The target was histidinol-phosphatase from Bacillota.

Target sequence: MRDWHIHLERGPYTVEWAEQFVRRAEKLGISEICLLEHSVRFFEFHPTFAQARAYNDYQRQWFDEKVQTARHLDEFKRFGDRLRAKNYPVKIKLGLEICYFPQHADVIEQVTRDGYFDLLLGSVHWIDNWTFNQRKNQWQGRNVNALYRRYFELQNQAADSGLFDILAHPDLIRCFGFAPDFNLNEQYKTLCQKVKAQGMLLEMNGAKGPGLHPDFLAVAKACGVQFSAGSDAHCPEDVGKNLPAIYRRLAEG

Starting minibinder: SSLTGLSDAEIDVLKFIRAEYKKRKADGDSAGARRYRRGAAKFYRILARARGTYNSEEFDAFLAE

Structure prediction before any mutation:
């Protein structure tokens, strides 16, 4: 098993912190991990958040708190070099989970063009600069059908950008249990065709359960999409979360 | 102040980073001040170079305000 979605953000850039994740992976028989940071962690990506910060007072406060602990990307790169120089039985990849903002694709390309990272995960965390996945009560008065249509348009744009190796948690819009009143198979098919055409991987994310909605997974398999698996762990205890069930679902059919 | 090629929303983020720089400097936190000053510089350079509008004199004036 491989866990390609693990965040280090809750601790320092030390070997001691990272090794807690590595030891957990070893105990679970995980052969390879990818250690990530969110793009908001780094000053180099902060320009991409300008419109999200401006959207409302909640998002301004959220972003300004992230700036309080901001780091330079070269700090993470130097830490990654120290960590990968060690000889662990678990293979260590280094990557980023990047919030996709279509108006800032040029910034994302510029920051990542040196090819340092093993994996770039693209994430639609924002619908027209609004955070749909942080507070359930912010959905009050919103048009769920329109949000789902727009979310998949943004997912298509992220895939078409060519910026990412993996499209992360591509059904995240379901996170609070709001569902559209129409069938999403056309949206799934269009997205899966773009993911395949770009040579990207579609993520089976373990944060909230064993990966994708059944209809989404069925369409993705029929399109011949390749998959990645990730726990979305933010602490060592969550490494490998839902991965056995994810790998079982991928092997079925 | 005006930074050619940046939107008002982008300048507002940069103003916040500059404010953090000046706060750390005033508090005698030289390492923190350097961190945020480098952060402001990287923010500006990345946007302005991506857009072909890089101007070190405009940025130096902005940072000094």
């Amino acid at each position: 098993m491989r866990d390609w979605h693990i965040h280090l953000e809750r601790g320092p850039y030390t070997v001691e912190w990272a090794e807690q994740f590595v030891r957990r992976a070893e105990k679970l028989g995980i052969s390879e991990i990818c250690l990530l940071e969110h793009s908001v962690r780094f000053f180099e990506f902060h320009p991409t958040f300008a419109q999200a910060r401006a959207y409302n007072d909640y998002q301004r406060q959220w972003f300004d708190e992230k700036v309080q602990t901001a780091r330079h990307l070269d700090e993470f790169k130097r830490f990654g070099d120290r960590l990968r120089a060690k000889n662990y039985p678990v293979k260590i990849k280094l990557g980023l989970e990047i919030c996709y903002f279509p108006q800032h694709a040029d910034v994302i390309e510029q920051v990542t063009r040196d090819g340092y990272f093993d994996l770039l995960l693209g994430s639609v965390h924002w619908i027209d600069n609004w955070t749909f996945n942080q507070r359930k009560n912010q959905w009050q008065g919103r048009n769920v059908n329109a949000l789902y249509r727009r979310y998949f348009e943004l997912q298509n744009q992220a895939a078409d950008s060519g910026l990412f190796d993996i499209l992360a948690h591509p059904d995240l819009i379901r996170c609070f249990g709001f569902a559209p009143d129409f069938n999403l198979n056309e949206q799934y098919k269009t997205l899966c065709q773009k993911v395949k055409a770009q040579g990207m991987l579609l993520e089976m994310n373990g944060a909230k359960g064993p990966g994708l909605h059944p209809d989404f997974l069925a369409v993705a398999k029929a399109c011949g999409v390749q998959f990645s698996a990730g726990s979305d762990a933010h602490c060592p205890e969550d490494v490998g979360k839902n991965l056995p069930a994810i790998y079982r679902r991928l092997a079925e059919g | 102040s005006s930074l050619t090629g940046l939107s008002d929303a982008e300048i507002d983020v940069l103003k916040f980073i500059r404010a953090e720089y000046k706060k750390r400097k005033a508090d005698g936190d030289s390492a923190g001040a350097r961190r945020y000053r480098r952060g402001a510089a990287k923010f500006y350079r990345i946007l302005a170079r991506a857009r072909g509008t890089y101007n070190s004199e405009e940025f130096d004036a902005f940072l000094a305000e």

All structures and effects were computed rather than measured, with mutations judged by comparing the scores of predicted interfaces.

## Mutant 1: position 39

Gly39→Tyr ranked about level with the starting design, which remained the running best. The glycine, in the binder's second helix, had only grazed target Phe43 and His72, and the tyrosine found no stable partner. The binder shifted, and its first helix lost contact with target Phe43 and Phe63 and a hydrogen bond to Gln68.

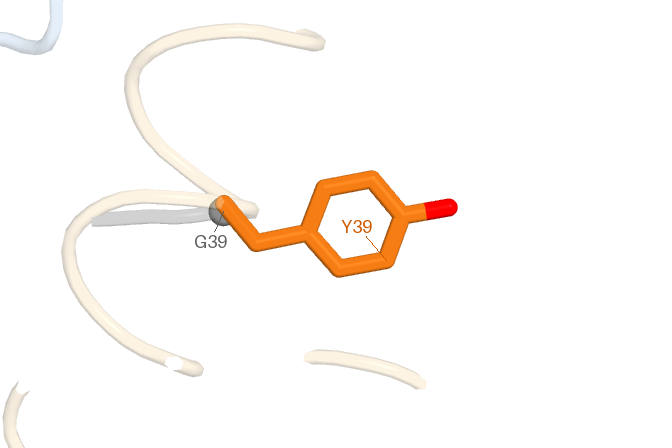
Gly39→Tyr with the old binder laid onto the new pose, the old side chain gray and the new orange; target residues, blue in other close-ups, are too distant to appear. Throughout, dashed lines are the polar contacts of just the one model drawn; the text goes by what most predictions agree on, which may be fewer bonds.

## Mutant 2: positions 42 and 43

Lys42→Tyr + Phe43→Trp was predicted to weaken binding greatly. Binder Lys42 had formed a salt bridge with target Glu44 and a hydrogen bond with His72, while binder Phe43 lay against target His46 and Pro47. The mutant could not be placed reliably, perhaps because the larger rings did not fit.

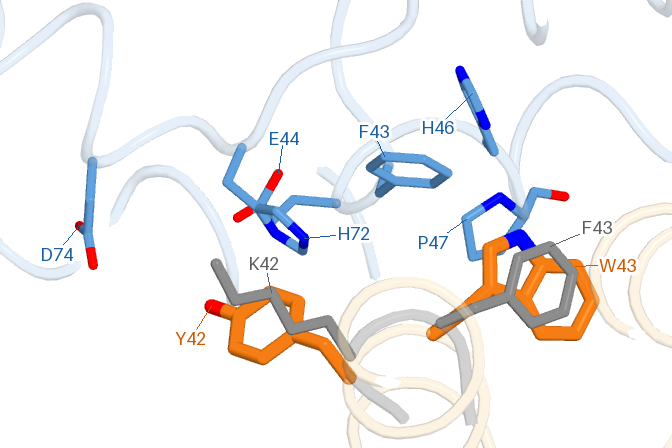
Lys42→Tyr + Phe43→Trp, with target Glu44, His46, Pro47 and His72.

## Mutant 3: positions 35 and 46

Arg35→Tyr + Ile46→Lys ranked lower than the running best. Binder Arg35 had touched target Phe43, hydrogen-bonded to the Ala70 backbone and paired with Glu75. Binder Ile46 had rested on target Glu44 and Val107. The new pose was uncertain, and neither mutation could be blamed separately.

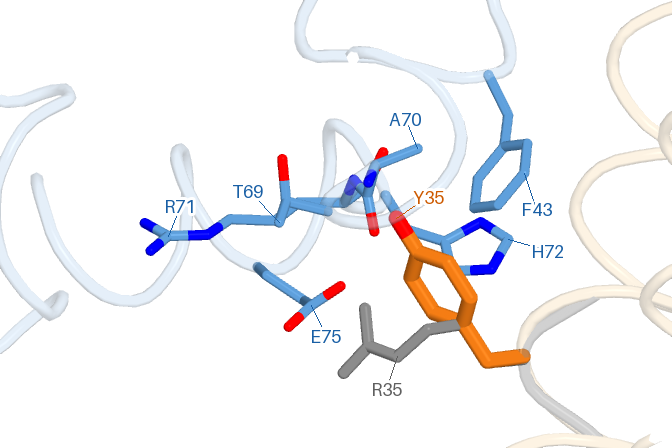
Arg35→Tyr laid onto the earlier pose, near target Phe43, Ala70, His72 and Glu75.

## Mutant 4: positions 39 and 42

Gly39→Tyr + Lys42→Val was predicted to strengthen binding greatly and became the running best. Binder Tyr39 now settled against target Phe43, His46 and Val67 and hydrogen-bonded to His46. Binder Val42 still touched target Glu44, though the lysine's salt bridge and hydrogen bond were gone.

Since the tyrosine alone had brought no gain, shortening residue 42 probably allowed the ring to seat on this largely aromatic and nonpolar patch. The valine was never tested alone.

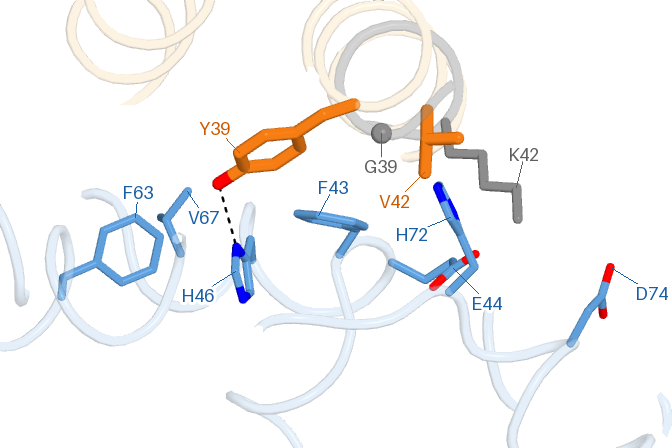
Gly39→Tyr + Lys42→Val, with target Phe43, Glu44, His46, Val67 and His72.

## Mutant 5: position 8

Asp8→Glu left the score essentially unchanged and was not kept. Neither acid made lasting contact with the target from this site on the first helix.

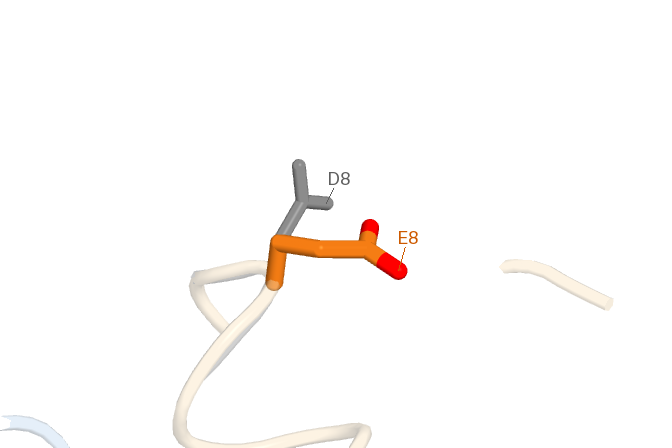
Asp8→Glu, with no target residue near enough to draw.

## Mutant 6: position 16

Phe16→Ile was far inferior by the score. From the binder's first helix, the phenylalanine had spread across target Arg53, Asp64 and Val67, and without it no dependable pose emerged. A shorter, branched side chain probably could not cover that surface.

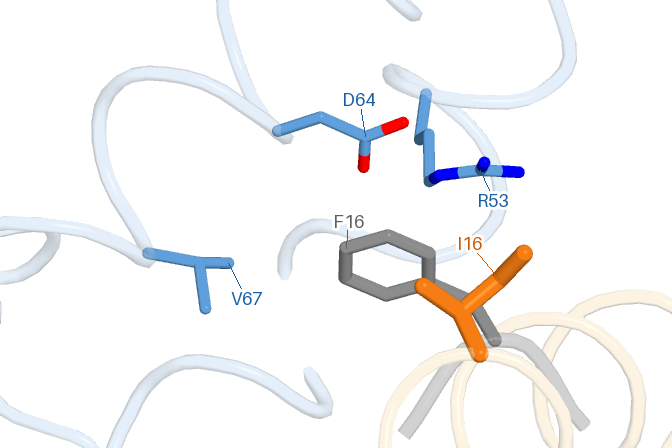
Phe16→Ile, with target Arg53, Asp64 and Val67.

## Mutant 7: position 42

Val42→Leu was expected to hurt. The leucine reached target Phe43 as well as Glu44, but binder Arg38 lost its hydrogen bond to target His72. The added bulk may have disturbed neighbouring interactions more than the extra contact was worth.

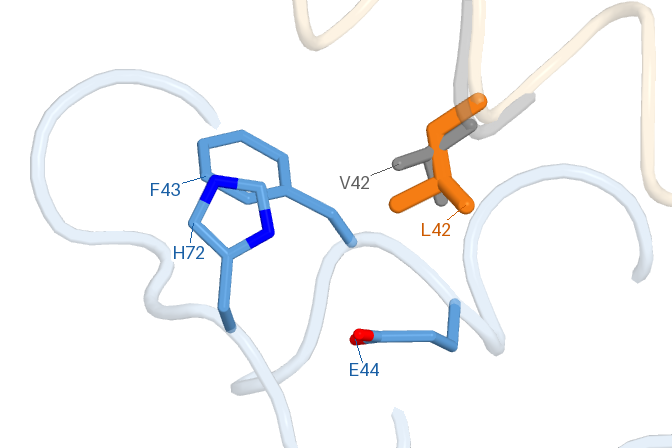
Val42→Leu, with target Phe43, Glu44 and His72.

## Mutant 8: positions 9 and 46

With Ala9→Ile + Ile46→Leu, the design ranked much lower. Binder Ala9 had fitted against target Ala50 and Gln51, and binder Ile46 against the nonpolar target residues Pro47, Val107 and Val111. The binder adopted a different pose in which neither replacement held a contact. Both remained hydrophobic, suggesting that size or shape mattered at one site or both.

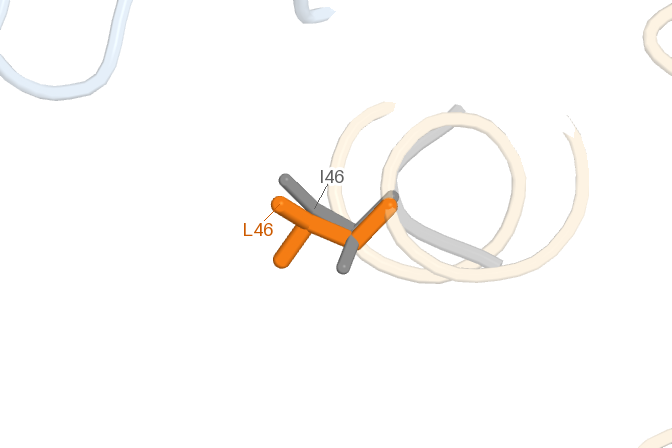
Ile46→Leu with the old binder laid onto the new pose and no target residue in range.

## Mutant 9: position 49

Arg49→Lys was superior by the score and was carried into the running best. Both side chains were positively charged and only brushed target Gln110 from the second helix, so the contacts did not explain the gain.

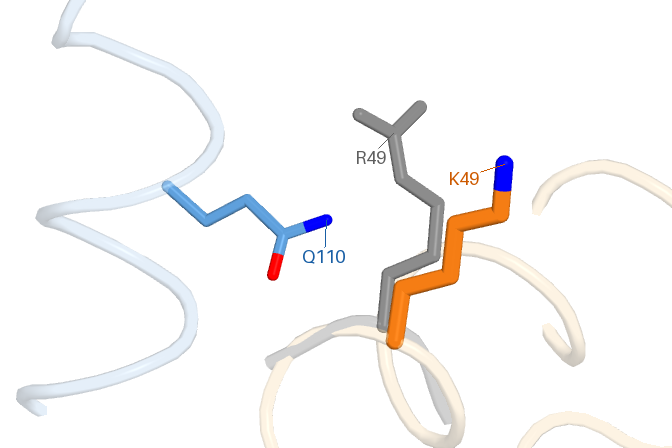
Arg49→Lys, with target Gln110.

## Mutant 10: positions 10 and 16

Much weaker binding was predicted for Glu10→His + Phe16→Arg. Binder Glu10 had touched target Ala50 and hydrogen-bonded to His104, while binder Phe16 covered target Arg53, Asp64 and Val67. The pose changed, leaving both new residues without steady partners. An arginine beside target Arg53 might have been repelled, although its effect was not isolated.

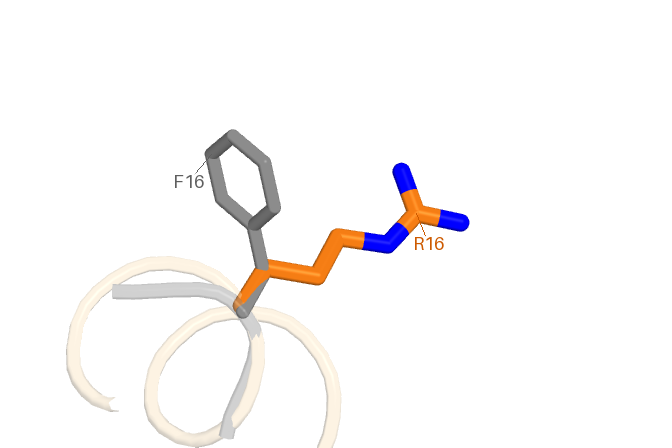
Phe16→Arg with the old binder laid onto the new pose and no target residue close enough to show.

## Mutant 11: positions 9 and 51

Ala9→Gly + Arg51→Glu ranked far below the running best. Without its methyl group, binder residue 9 lost target Gln51 and scarcely reached Ala50. Binder Arg51 had skimmed target Gln103, His104 and Asp106, whereas the glutamate held no contact. Lost packing, glycine's low helix propensity or repulsion from target Asp106 could each have contributed.

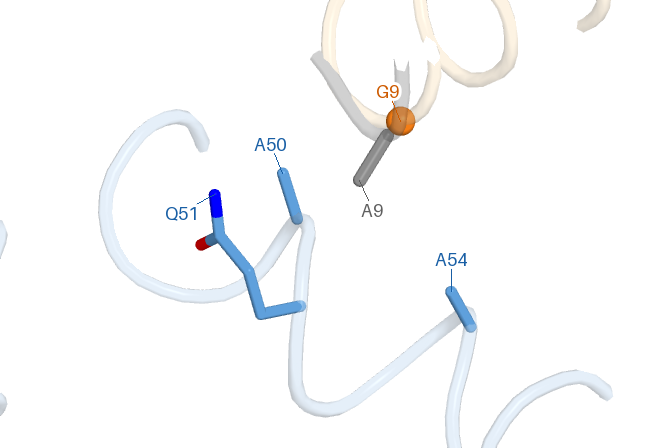
Ala9→Gly, with target Ala50, Gln51 and Ala54.

## Mutant 12: position 42

Val42→Asn was expected to hurt badly. In the running best, the valine lay against target Phe43 and Glu44; the asparagine made only glancing contact with target His72. As with leucine, binder Arg38 lost its hydrogen bond to that histidine. The site appeared to prefer a side chain both compact and nonpolar.

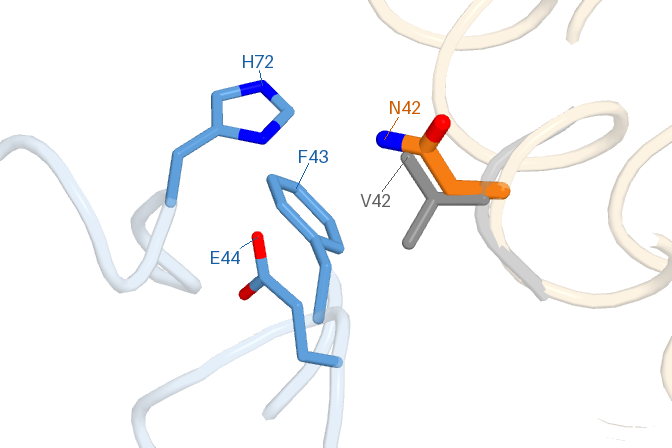
Val42→Asn, with target Phe43, Glu44 and His72.

## Mutant 13: positions 35 and 38

By the score, Arg35→Tyr + Arg38→Trp was greatly inferior. Both rings touched target Phe43, but the arginines' hydrogen bonds disappeared: from binder residue 35 to the backbone of target Val67, Gln68 and Ala70, and from residue 38 to target His72. Binder Tyr36 and Val42 also lost contacts. Aromatic packing seemed a poor substitute for arginine's long reach and multiple hydrogen-bond donors.

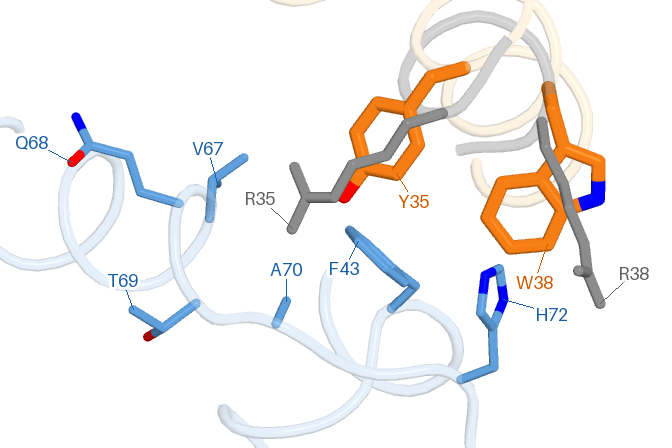
Arg35→Tyr + Arg38→Trp, with target Phe43, Val67, Gln68, Ala70 and His72.

## Mutant 14: positions 34 and 45

Arg34→Glu + Arg45→Ser was expected to help, and both mutations joined the running best. The contacts offered no explanation: before and after, binder residue 34 had no stable target partner and residue 45 only grazed target Gln110. Reducing the positive charge on the second helix was one possible cause.

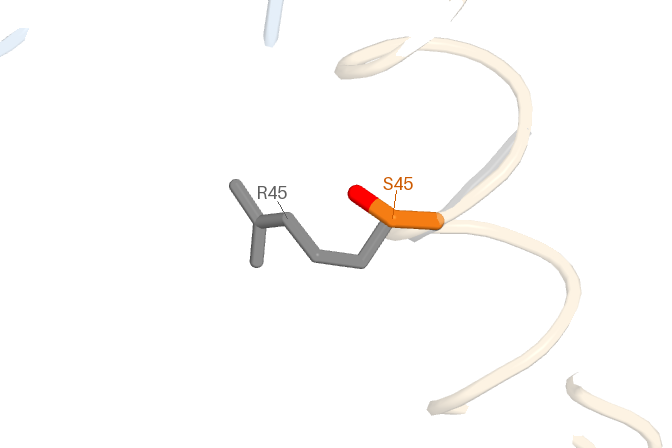
Arg45→Ser, with no target residue within drawing distance.

## Mutant 15: positions 13 and 35

Val13→Phe + Arg35→Ile was predicted to weaken binding. Where binder Val13 had touched only target Ala50, the phenylalanine also reached His46, Arg53 and Phe63, and binder Asp12 gained salt bridges to target Arg53 and Arg60. However, binder Ile35 kept none of the arginine's contacts, and binder Phe16 slipped off target Val67. These losses apparently outweighed the gains.

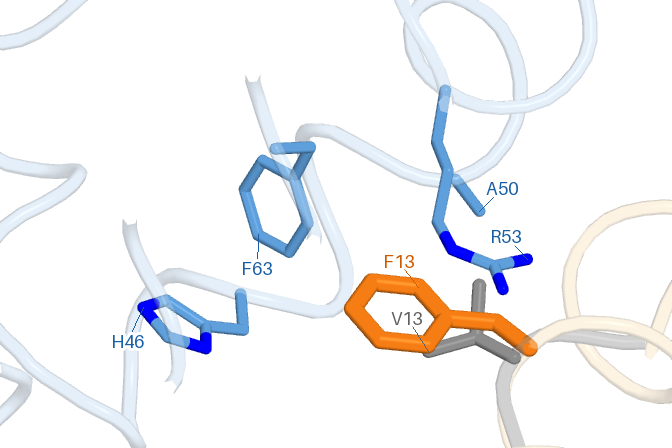
Val13→Phe, with target His46, Ala50, Arg53 and Phe63.

## Mutant 16: position 43

Phe43→Gln in the binder ranked much lower. The phenylalanine had covered target His46 and Pro47, but the glutamine retained only Pro47. Binder Tyr39 also lost its packing and hydrogen bond with target His46, suggesting that the two binder rings, a helical turn apart, had engaged the histidine cooperatively.

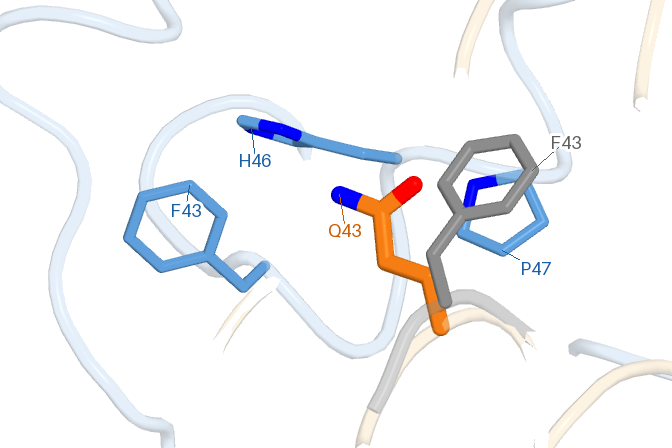
Binder Phe43→Gln, with target Phe43, His46 and Pro47.

## Mutant 17: positions 39 and 50

Tyr39→Val + Ala50→Asp was inferior by the score. The valine still touched target Phe43 but no longer reached His46 or Val67. Binder Ala50 had nestled against target Asp106 and Gln110, and the aspartate put a negative charge beside Asp106. Either the missing ring or charge repulsion could have been responsible.

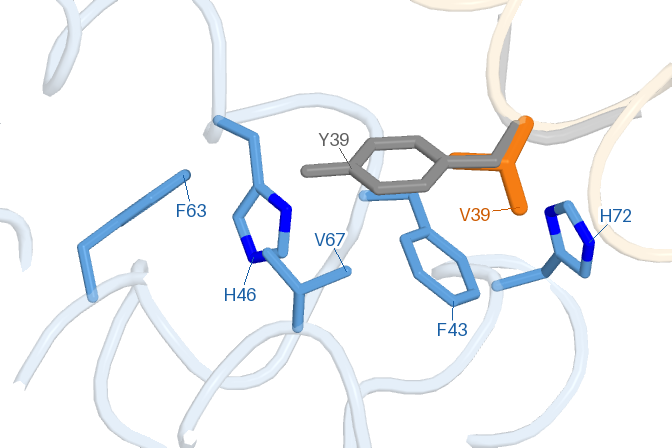
Tyr39→Val, with target Phe43, His46, Phe63, Val67 and His72.

## The final design and the target's preferences

The best design overall was mutant 14, which ranked far higher than the start and had a confidently predicted interface. It carried Arg34→Glu + Gly39→Tyr + Lys42→Val + Arg45→Ser + Arg49→Lys.

Final sequence: SSLTGLSDAEIDVLKFIRAEYKKRKADGDSAGAERYRRYAAVFYSILAKARGTYNSEEFDAFLAE

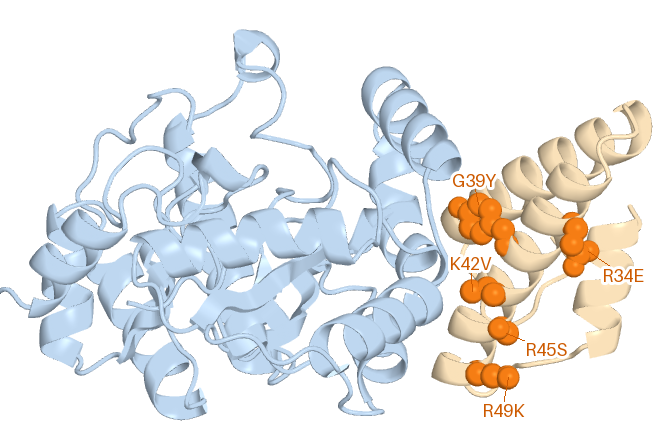
The final complex, with the target pale blue, the binder pale orange and side chains that differ from the start as orange spheres.

The predictions favored an aromatic centre on the binder's second helix: Tyr39 against target Phe43, His46 and Val67, and binder Phe43 against target His46 and Pro47. Alongside them, position 42 did best with a compact, nonpolar valine. At one end, binder Arg35 hydrogen-bonded to the target backbone, with binder Tyr36 and Arg38 packed nearby. At the other, binder Ile46 met a hydrophobic patch, while binder Ala50 and Arg51 offered a small side chain and a positive charge to target Asp106. On the first helix, the preferred residues were an aromatic Phe16 and, less certainly, a small Ala9.

The predictions disfavored removing the rings at binder positions 16 and 43, or making residue 42 longer or polar. Evidence from paired mutations also argued against replacing binder Arg35, Tyr39 or Ile46, and against placing acids near target Asp106. Peripheral binder positions 34, 45 and 49 left room for predicted gains that their contacts did not explain.